Designing a minibinder for a DUF3572 domain

The surface this binder covers is a mostly helical face of a DUF3572 domain-containing protein from Rhodospirillales, where nonpolar side chains mingle with charged ones. All structures and binding effects described here are computed, and it would take experiments to confirm them.

The target sequence: MGVTAKQGSAPQGGAATQAEIVALRALAWLMSDEDRALRFLTASGCDATSLRRRANDPLLLGSVLDVIMEDEASLIEFSAWADLEPAAAARARRLLPGAWSESQLP

The starting binder, 85 residues long: NEEEESIKELAESMASEIKKVFGPESSKEFLKAMKNAKSKKELYKVLKKFKKELAKKINSNSPDKGKVIAEFLILFFELKEALKQ

Folding the sequences together gives this model.
């Protein structure tokens, strides 16, 4: 397990892909309930068509996780639904764009 | 009228996604149910039923399924919105 660890799979590709998968599951969770879906679309200013075109956009996926993490009850419910520890959402968010770029604004 | 043709196209797209995720039998059942529905209320009930069935399978931990399932749920929401028109 020594010398060749983690070079074969390109570290960013694997971790970023897993973060996108977590965010896609969060998006699926939001869209699986009508009330949650409407709240998210209203808050984000997107309609469903725009959301579908942007579903693979890491910036949108980061915003999905932001919405869920703003409400602790939502975070806990999503995490239970996805069989993930709640910290997994925060870890995925940090690997997606927009988290630190927007927080660096003056 | 053009909206009704758009709904048919969206339903066919959704059936294709259902086939990819759940196999051809579920896809055929979905299309049959959509063709048999005679009102917007019945169409909505068909969509709601299949969303529930697919959501049970979405909870699996397959990364590839997660992506397809998210796209399916968005198509479902688009179709639901088109039915309101």
């Amino acid at each position: 397990m020594g010398v060749t660890a983690k070079q074969g799979s390109a570290p960013q590709g694997g971790a970023a892909t897993q973060a996108e998968i977590v965010a896609l599951r969060a998006l699926a969770w939001l869209m699986s309930d009508e009330d949650r879906a409407l709240r998210f679309l209203t808050a984000s200013g997107c309609d469903a068509t725009s959301l579908r075109r942007r579903a693979n956009d890491p910036l949108l996926l980061g915003s999905v996780l932001d919405v869920i993490m703003e409400d602790e009850a939502s975070l806990i419910e999503f995490s239970a639904w996805a069989d993930l520890e709640p910290a997994a959402a925060a870890r995925a968010r940090r690997l997606l764009p927009g988290a630190w770029s927007e927080s660096q604004l003056p | 009228n053009e909206e009704e043709e758009s709904i048919k196209e969206l339903a066919e797209s959704m059936a294709s996604e259902i086939k990819k995720v759940f196999g051809p039998e579920s896809s055929k059942e979905f299309l049959k149910a959509m063709k048999n529905a005679k009102s917007k209320k019945e169409l909505y009930k068909v969509l709601k039923k299949f969303k529930k069935e697919l959501a049970k399978k979405i909870n699996s931990n397959s990364p590839d399924k997660g992506k397809v399932i998210a796209e399916f749920l968005i198509l479902f929401f688009e179709l639901k919105e088109a039915l309101k028109q």

Each mutant is compared with the parent sequence, meaning the best design up to that point.

The starting binder has no reliable placement on the target, so its residues have no known partners. What happens with Ala55Thr in its third helix and Glu71Leu in its fourth? The pair is predicted to stabilize the complex, and both changes enter the parent sequence. Leu71 lies against the target's Arg52, while Thr55 finds no consistent partner. Leucine may suit the hydrocarbon stem of that arginine, but the two changes cannot be judged separately.

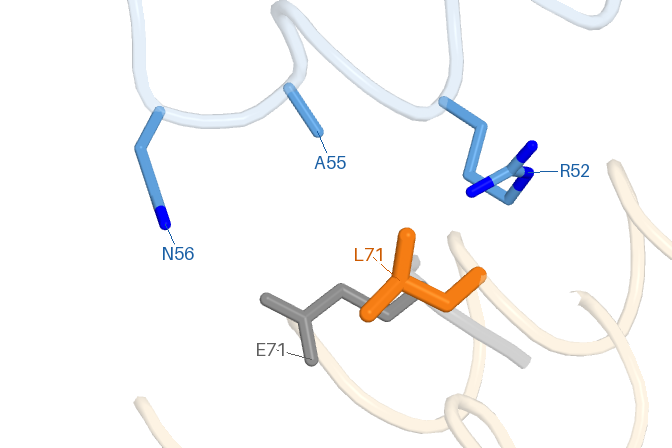
Glu71Leu beside the target's Arg52, Ala55 and Asn56, with the old side chain in gray, the new one in orange and target residues in blue. Throughout, dashed lines are the polar contacts of just the one model drawn; the text counts only contacts that most of the models share.

In the binder's fourth helix, Lys67 grazes the target's Asn56. Glu78 rests on the target's Ala48 and Thr49, hydrogen-bonds to Thr49 and forms a salt bridge with Arg52. How do Lys67Arg and Glu78Arg fare together? They are expected to hurt, and the binder's position becomes uncertain. Reversing the charge opposite Arg52 is a plausible cause, though the change at 67 may contribute.

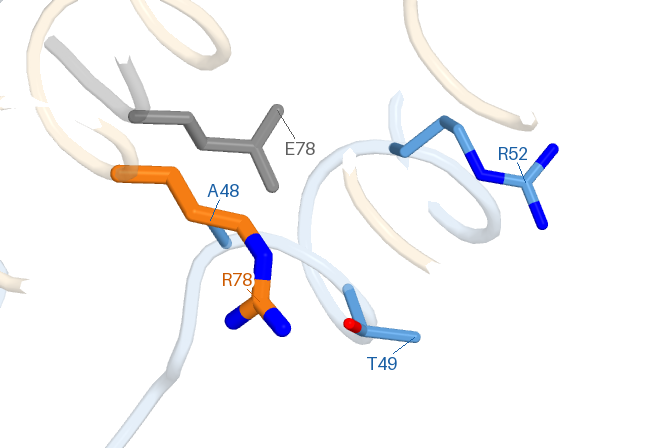
Glu78Arg with the target's Ala48, Thr49 and Arg52.

What about Glu9Ile with Leu10Gln in the binder's first helix, where Glu9 has no regular partner and Leu10 leans on the target's Arg52? This mutant is predicted to destabilize the complex, and it has no clear docking position. Polar glutamine may be a poor substitute against the arginine's stem, or the loss of glutamate may disturb the helix surface.

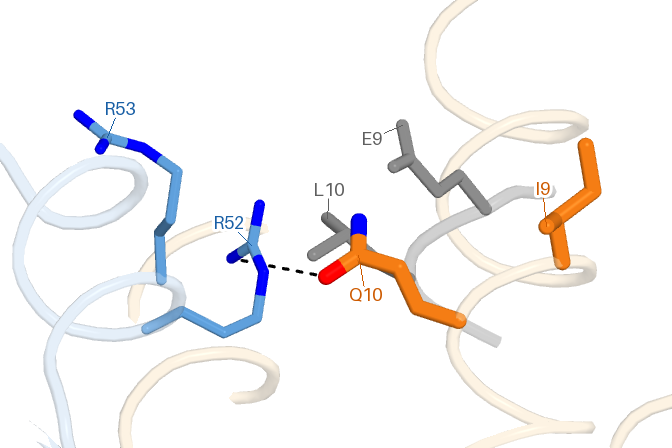
Leu10Gln and Glu9Ile near the target's Arg52 and Arg53.

The binder's Ile58 sits in a loop against the target's Trp81, and Glu78 holds Ala48, Thr49 and Arg52 on the target. Can both be shortened, with Ile58Ala and Glu78Ser? Doing so is expected to hurt badly. No dependable arrangement emerges, perhaps because alanine covers less of the tryptophan and serine cannot form the salt bridge.

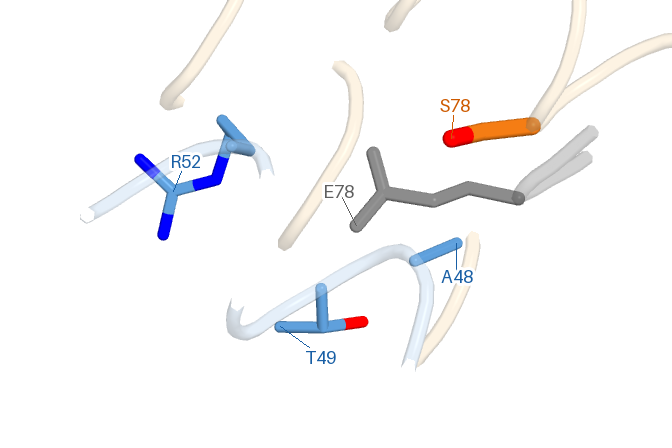
Glu78Ser with the target's Ala48, Thr49 and Arg52.

Suppose those same residues, facing the target's Trp81 and Arg52, grow instead through Ile58Tyr and Glu78Trp. What then? A large destabilization is predicted, again without a settled placement. The rings may be too bulky. Every mutant at 78 also gives up the negative charge, which suggests that it matters, although each carries a second change.

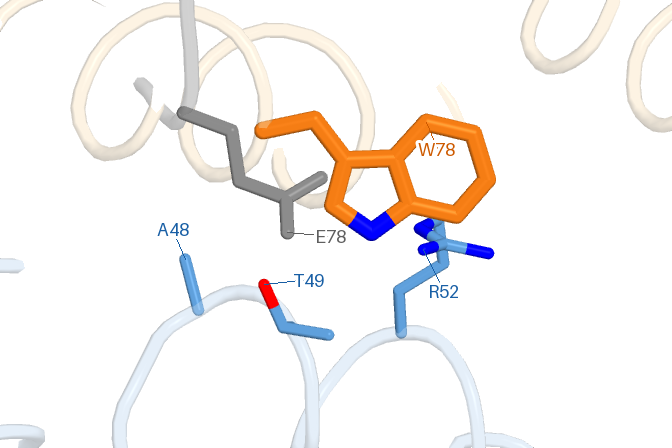
Glu78Trp overlaid on the parent's pose, with the target's Ala48, Thr49 and Arg52.

The binder's loop residue Asn59 only brushes the target's Trp81. What does Asn59Gln do, keeping the amide and adding one carbon? It is expected to hurt, leaving the docking in doubt. So faint a contact does not explain this, though asparagine may favor a loop shape that glutamine adopts less readily.

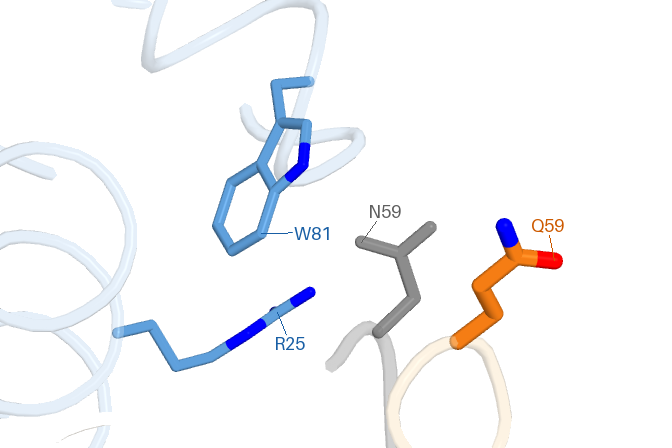
Asn59Gln overlaid on the parent's pose, near the target's Arg25 and Trp81.

Phe77, in the binder's fourth helix, nestles among the target's Met31, Ala37, Leu38 and Leu41. How does Phe77Leu compare? The prediction is a less stable complex. The binder loses its defined position, probably because leucine, although nonpolar, fills this broad patch less fully than an aromatic ring.

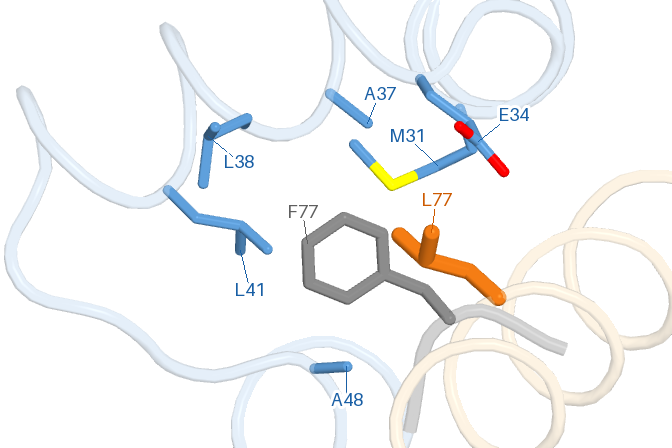
Phe77Leu among the target's Met31, Glu34, Ala37, Leu38, Leu41 and Ala48.

The binder's Leu10 touches the target's Arg52, while its Leu73 lies over the target's Ala28, Met31 and Ser32. What follows from Leu10Ser with Leu73Trp? Together they are expected to hurt, and no reliable binding mode remains. Tryptophan may crowd the target helix, or position 10 may again miss its nonpolar side chain.

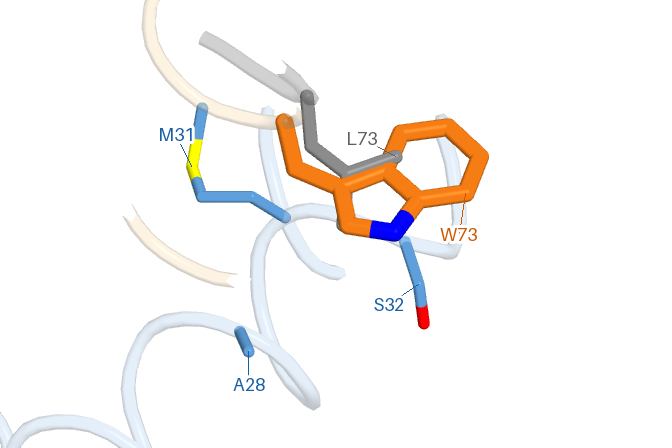
Leu73Trp with the target's Ala28, Met31 and Ser32.

Leu75, also in the binder's fourth helix, makes no lasting contact with the target. What effect does Leu75Asn have? It is predicted to stabilize the complex greatly, and it joins the parent sequence. Asn75 hydrogen-bonds to the target's Arg52. Elsewhere, the binder's Ile58 and the backbone of its Ser60 engage the target's Arg25, and its Lys84 forms a salt bridge with the target's Glu34. An amide oxygen is a natural acceptor for arginine, and the distant gains suggest that the whole binder seats better.

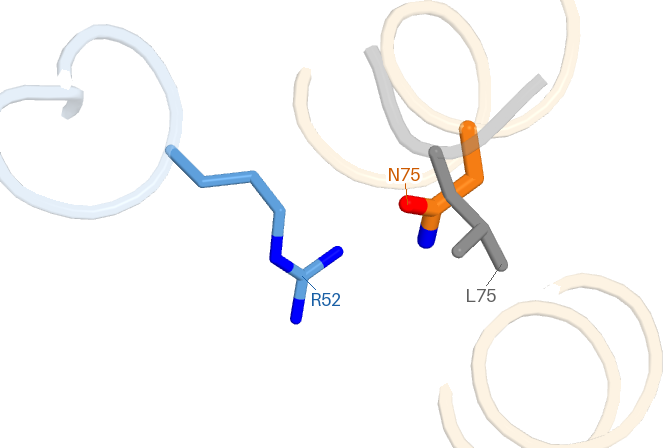
Leu75Asn beside the target's Arg52.

Thr55, in the binder's third helix, just reaches the target's Trp81. How does the complex respond to Thr55Phe? This change is expected to hurt severely. With the binder's placement unresolved, there are no new contacts to inspect, but the space beside the tryptophan may be too tight for a ring.

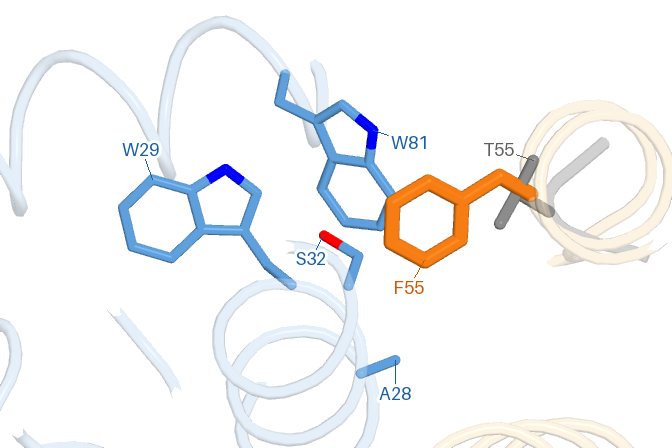
Thr55Phe with the target's Ala28, Trp29, Ser32 and Trp81.

The binder's Lys67 now rests on the target's Leu24 and Asn56. What comes of Lys67Leu? It is predicted to destabilize the complex. The binder docks differently, with Leu67 making no sustained contact. Leucine looks chemically reasonable beside Leu24, so the local contacts do not account for the shift.

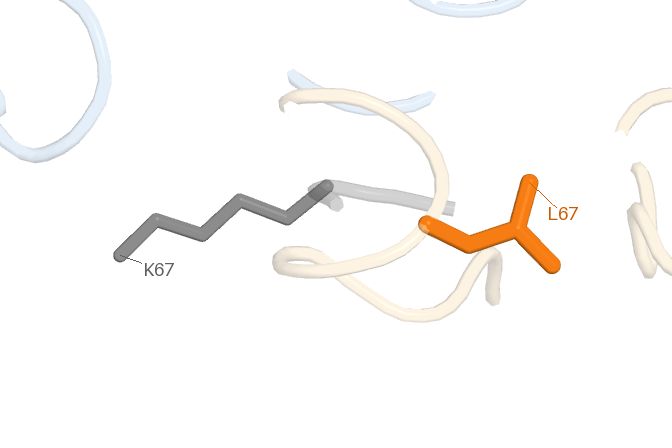
Lys67Leu with the parent overlaid on the mutant's pose and no target residue near enough to draw.

Its neighbor on the binder, Gly66, scarcely meets the target's Leu24. Where does Gly66Met lead? It is expected to help, and the parent sequence takes it on. Met66 lies against the target's Leu24 and Arg25, and the binder's Phe77 picks up contact with the target's Leu38. A flexible nonpolar chain probably fills space that glycine leaves empty, and methionine also favors a helix more than glycine does.

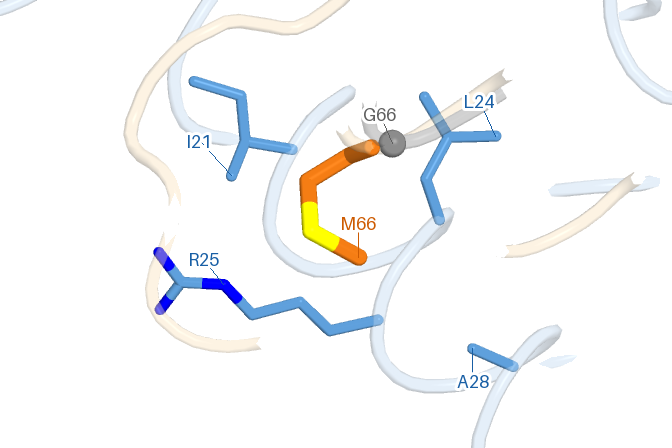
Gly66Met with the target's Ile21, Leu24, Arg25 and Ala28.

In the binder's loop, Ser62 lightly touches the target's Ile21. What is the result of Ser62Phe? The complex is predicted to be far less stable. Phe62 finds no steady partner, and the binder's Ser60, Pro63 and Phe77 lose their respective contacts with the target's Arg25, Thr17 and Leu38. Serine just ahead of a helix often caps it, so this change may upset the turn that positions those residues.

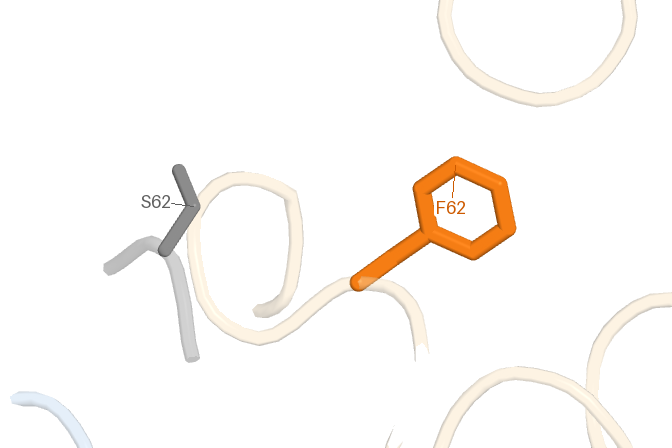
Ser62Phe with the parent overlaid on the mutant's pose and no target residue near enough to draw.

The binder's Ile58 touches the target's Trp81 and has a backbone hydrogen bond with Arg25, while Lys67 still lies on the target's Leu24 and Asn56. What do Ile58Val and Lys67Leu do in combination? They are predicted to stabilize the complex, and both pass into the parent sequence. Val58 keeps the same partners, and Leu67 adds the target's Ala55 to Leu24 and Asn56. Lys67Leu was expected to hurt earlier, so context seems to matter. Met66 or Val58 may let leucine settle here, or valine may supply the gain itself.

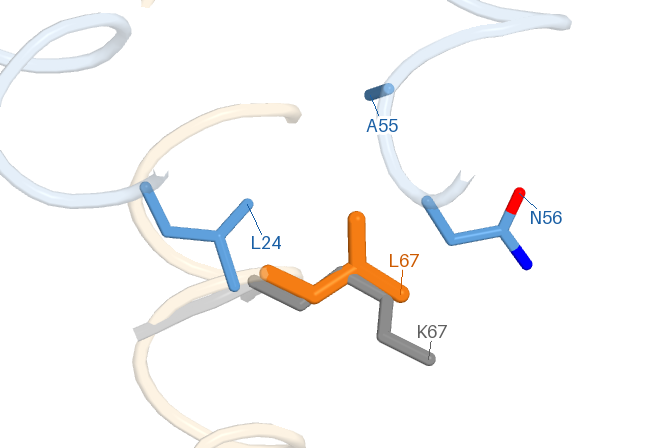
Lys67Leu with the target's Leu24, Ala55 and Asn56.

Lys80, in the binder's fourth helix, forms a salt bridge with the target's Glu34. How much does Lys80Leu matter? Predicted stability stays about the same, and the parent sequence is kept. Leu80 only skims Glu34. The bridge may be worth little, perhaps because the binder's Lys84 can pair with the same glutamate.

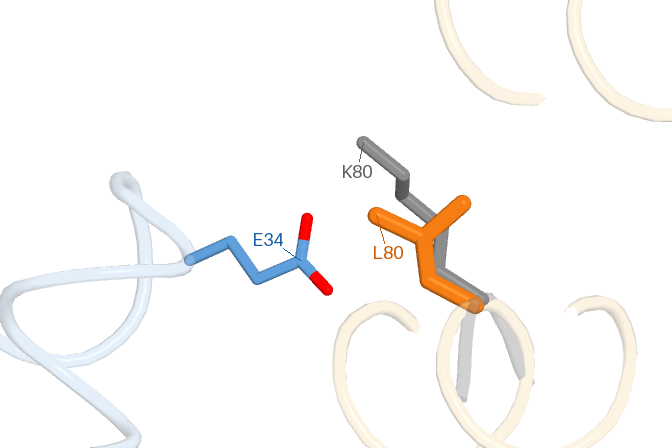
Lys80Leu beside the target's Glu34.

Lys51, in the binder's third helix, lies on the target's Ser32 and hydrogen-bonds to its backbone. The binder's Asn59 bonds through its own backbone to the target's Arg25. What should we expect from Lys51Met with Asn59His? The pair is predicted to destabilize the complex strongly. Met51 hardly reaches Ser32, while His59 keeps the Arg25 bond and adds contact with the target's Ala82. Methionine cannot replace lysine's hydrogen bond, but histidine may share the blame, since glutamine at 59 also fares poorly.

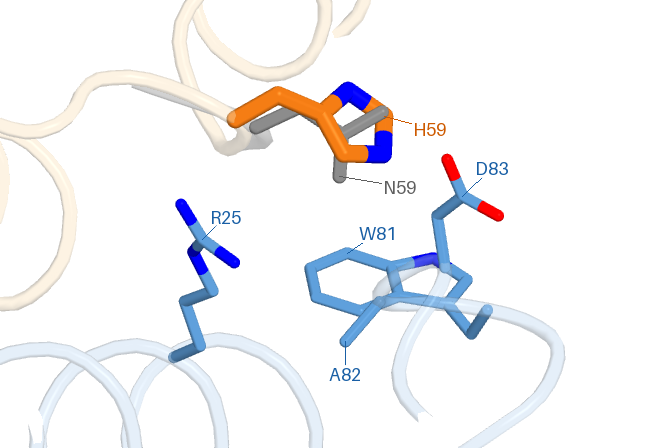
Asn59His with the target's Arg25, Trp81, Ala82 and Asp83.

Ser13, in the binder's first helix, has no consistent partner on the target. What does Ser13Met bring? It is expected to make little difference, so the parent sequence stands. Met13 does reach the target's Arg52, but that residue is already well attended, and more contact may add little.

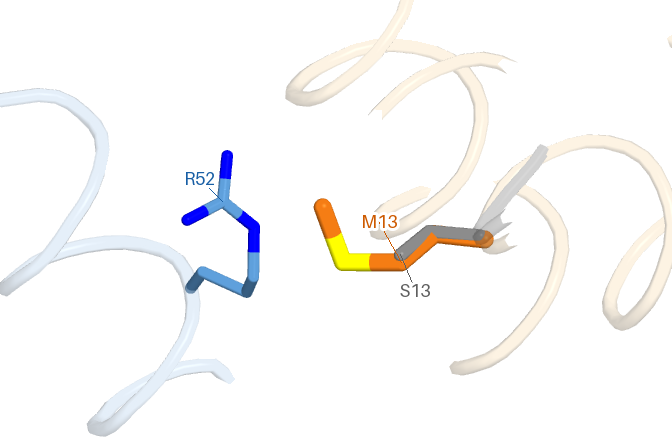
Ser13Met beside the target's Arg52.

The best design carries Ala55Thr, Ile58Val, Gly66Met, Lys67Leu, Glu71Leu and Leu75Asn. It has a confidently modelled interface and is predicted to form a far more stable complex than the starting binder.

Its sequence: NEEEESIKELAESMASEIKKVFGPESSKEFLKAMKNAKSKKELYKVLKKFKKELTKKVNSNSPDKMLVIALFLINFFELKEALKQ

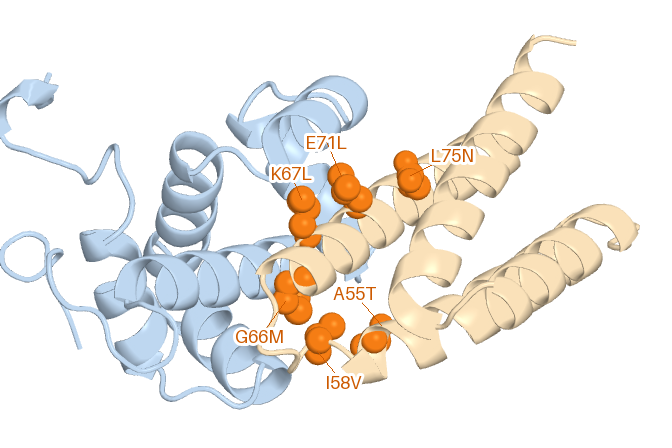
The whole final complex, with the target in pale blue, the binder in pale orange and side chains that differ from the start as orange spheres.

For this target, the predictions favor a helix that lays nonpolar side chains along the binding face. The binder's Met66 and Leu67 cover the target's Leu24, its Leu73 and Ile74 flank the target's Met31, and its aromatic Phe77 spans the patch around the target's Leu38. The target's Arg52 appears to want both kinds of chemistry, with nonpolar contact from binder positions 71 and 74, a hydrogen bond from Asn75 and a negative charge from Glu78.

Beside that helix, the predictions favor compact residues such as Thr55 and Val58 against the target's Trp81, a loop whose backbone meets the target's Arg25, and Lys51 bonding to the target's Ser32. Positions 13 and 80 of the binder look tolerant. Changes to avoid include bulky rings at 55 or 62, a smaller residue at 77 and a longer one at 59. On the weaker evidence of paired changes, so do the loss of charge at 51 or 78, polar residues at 10, and large rings at 58 or 73.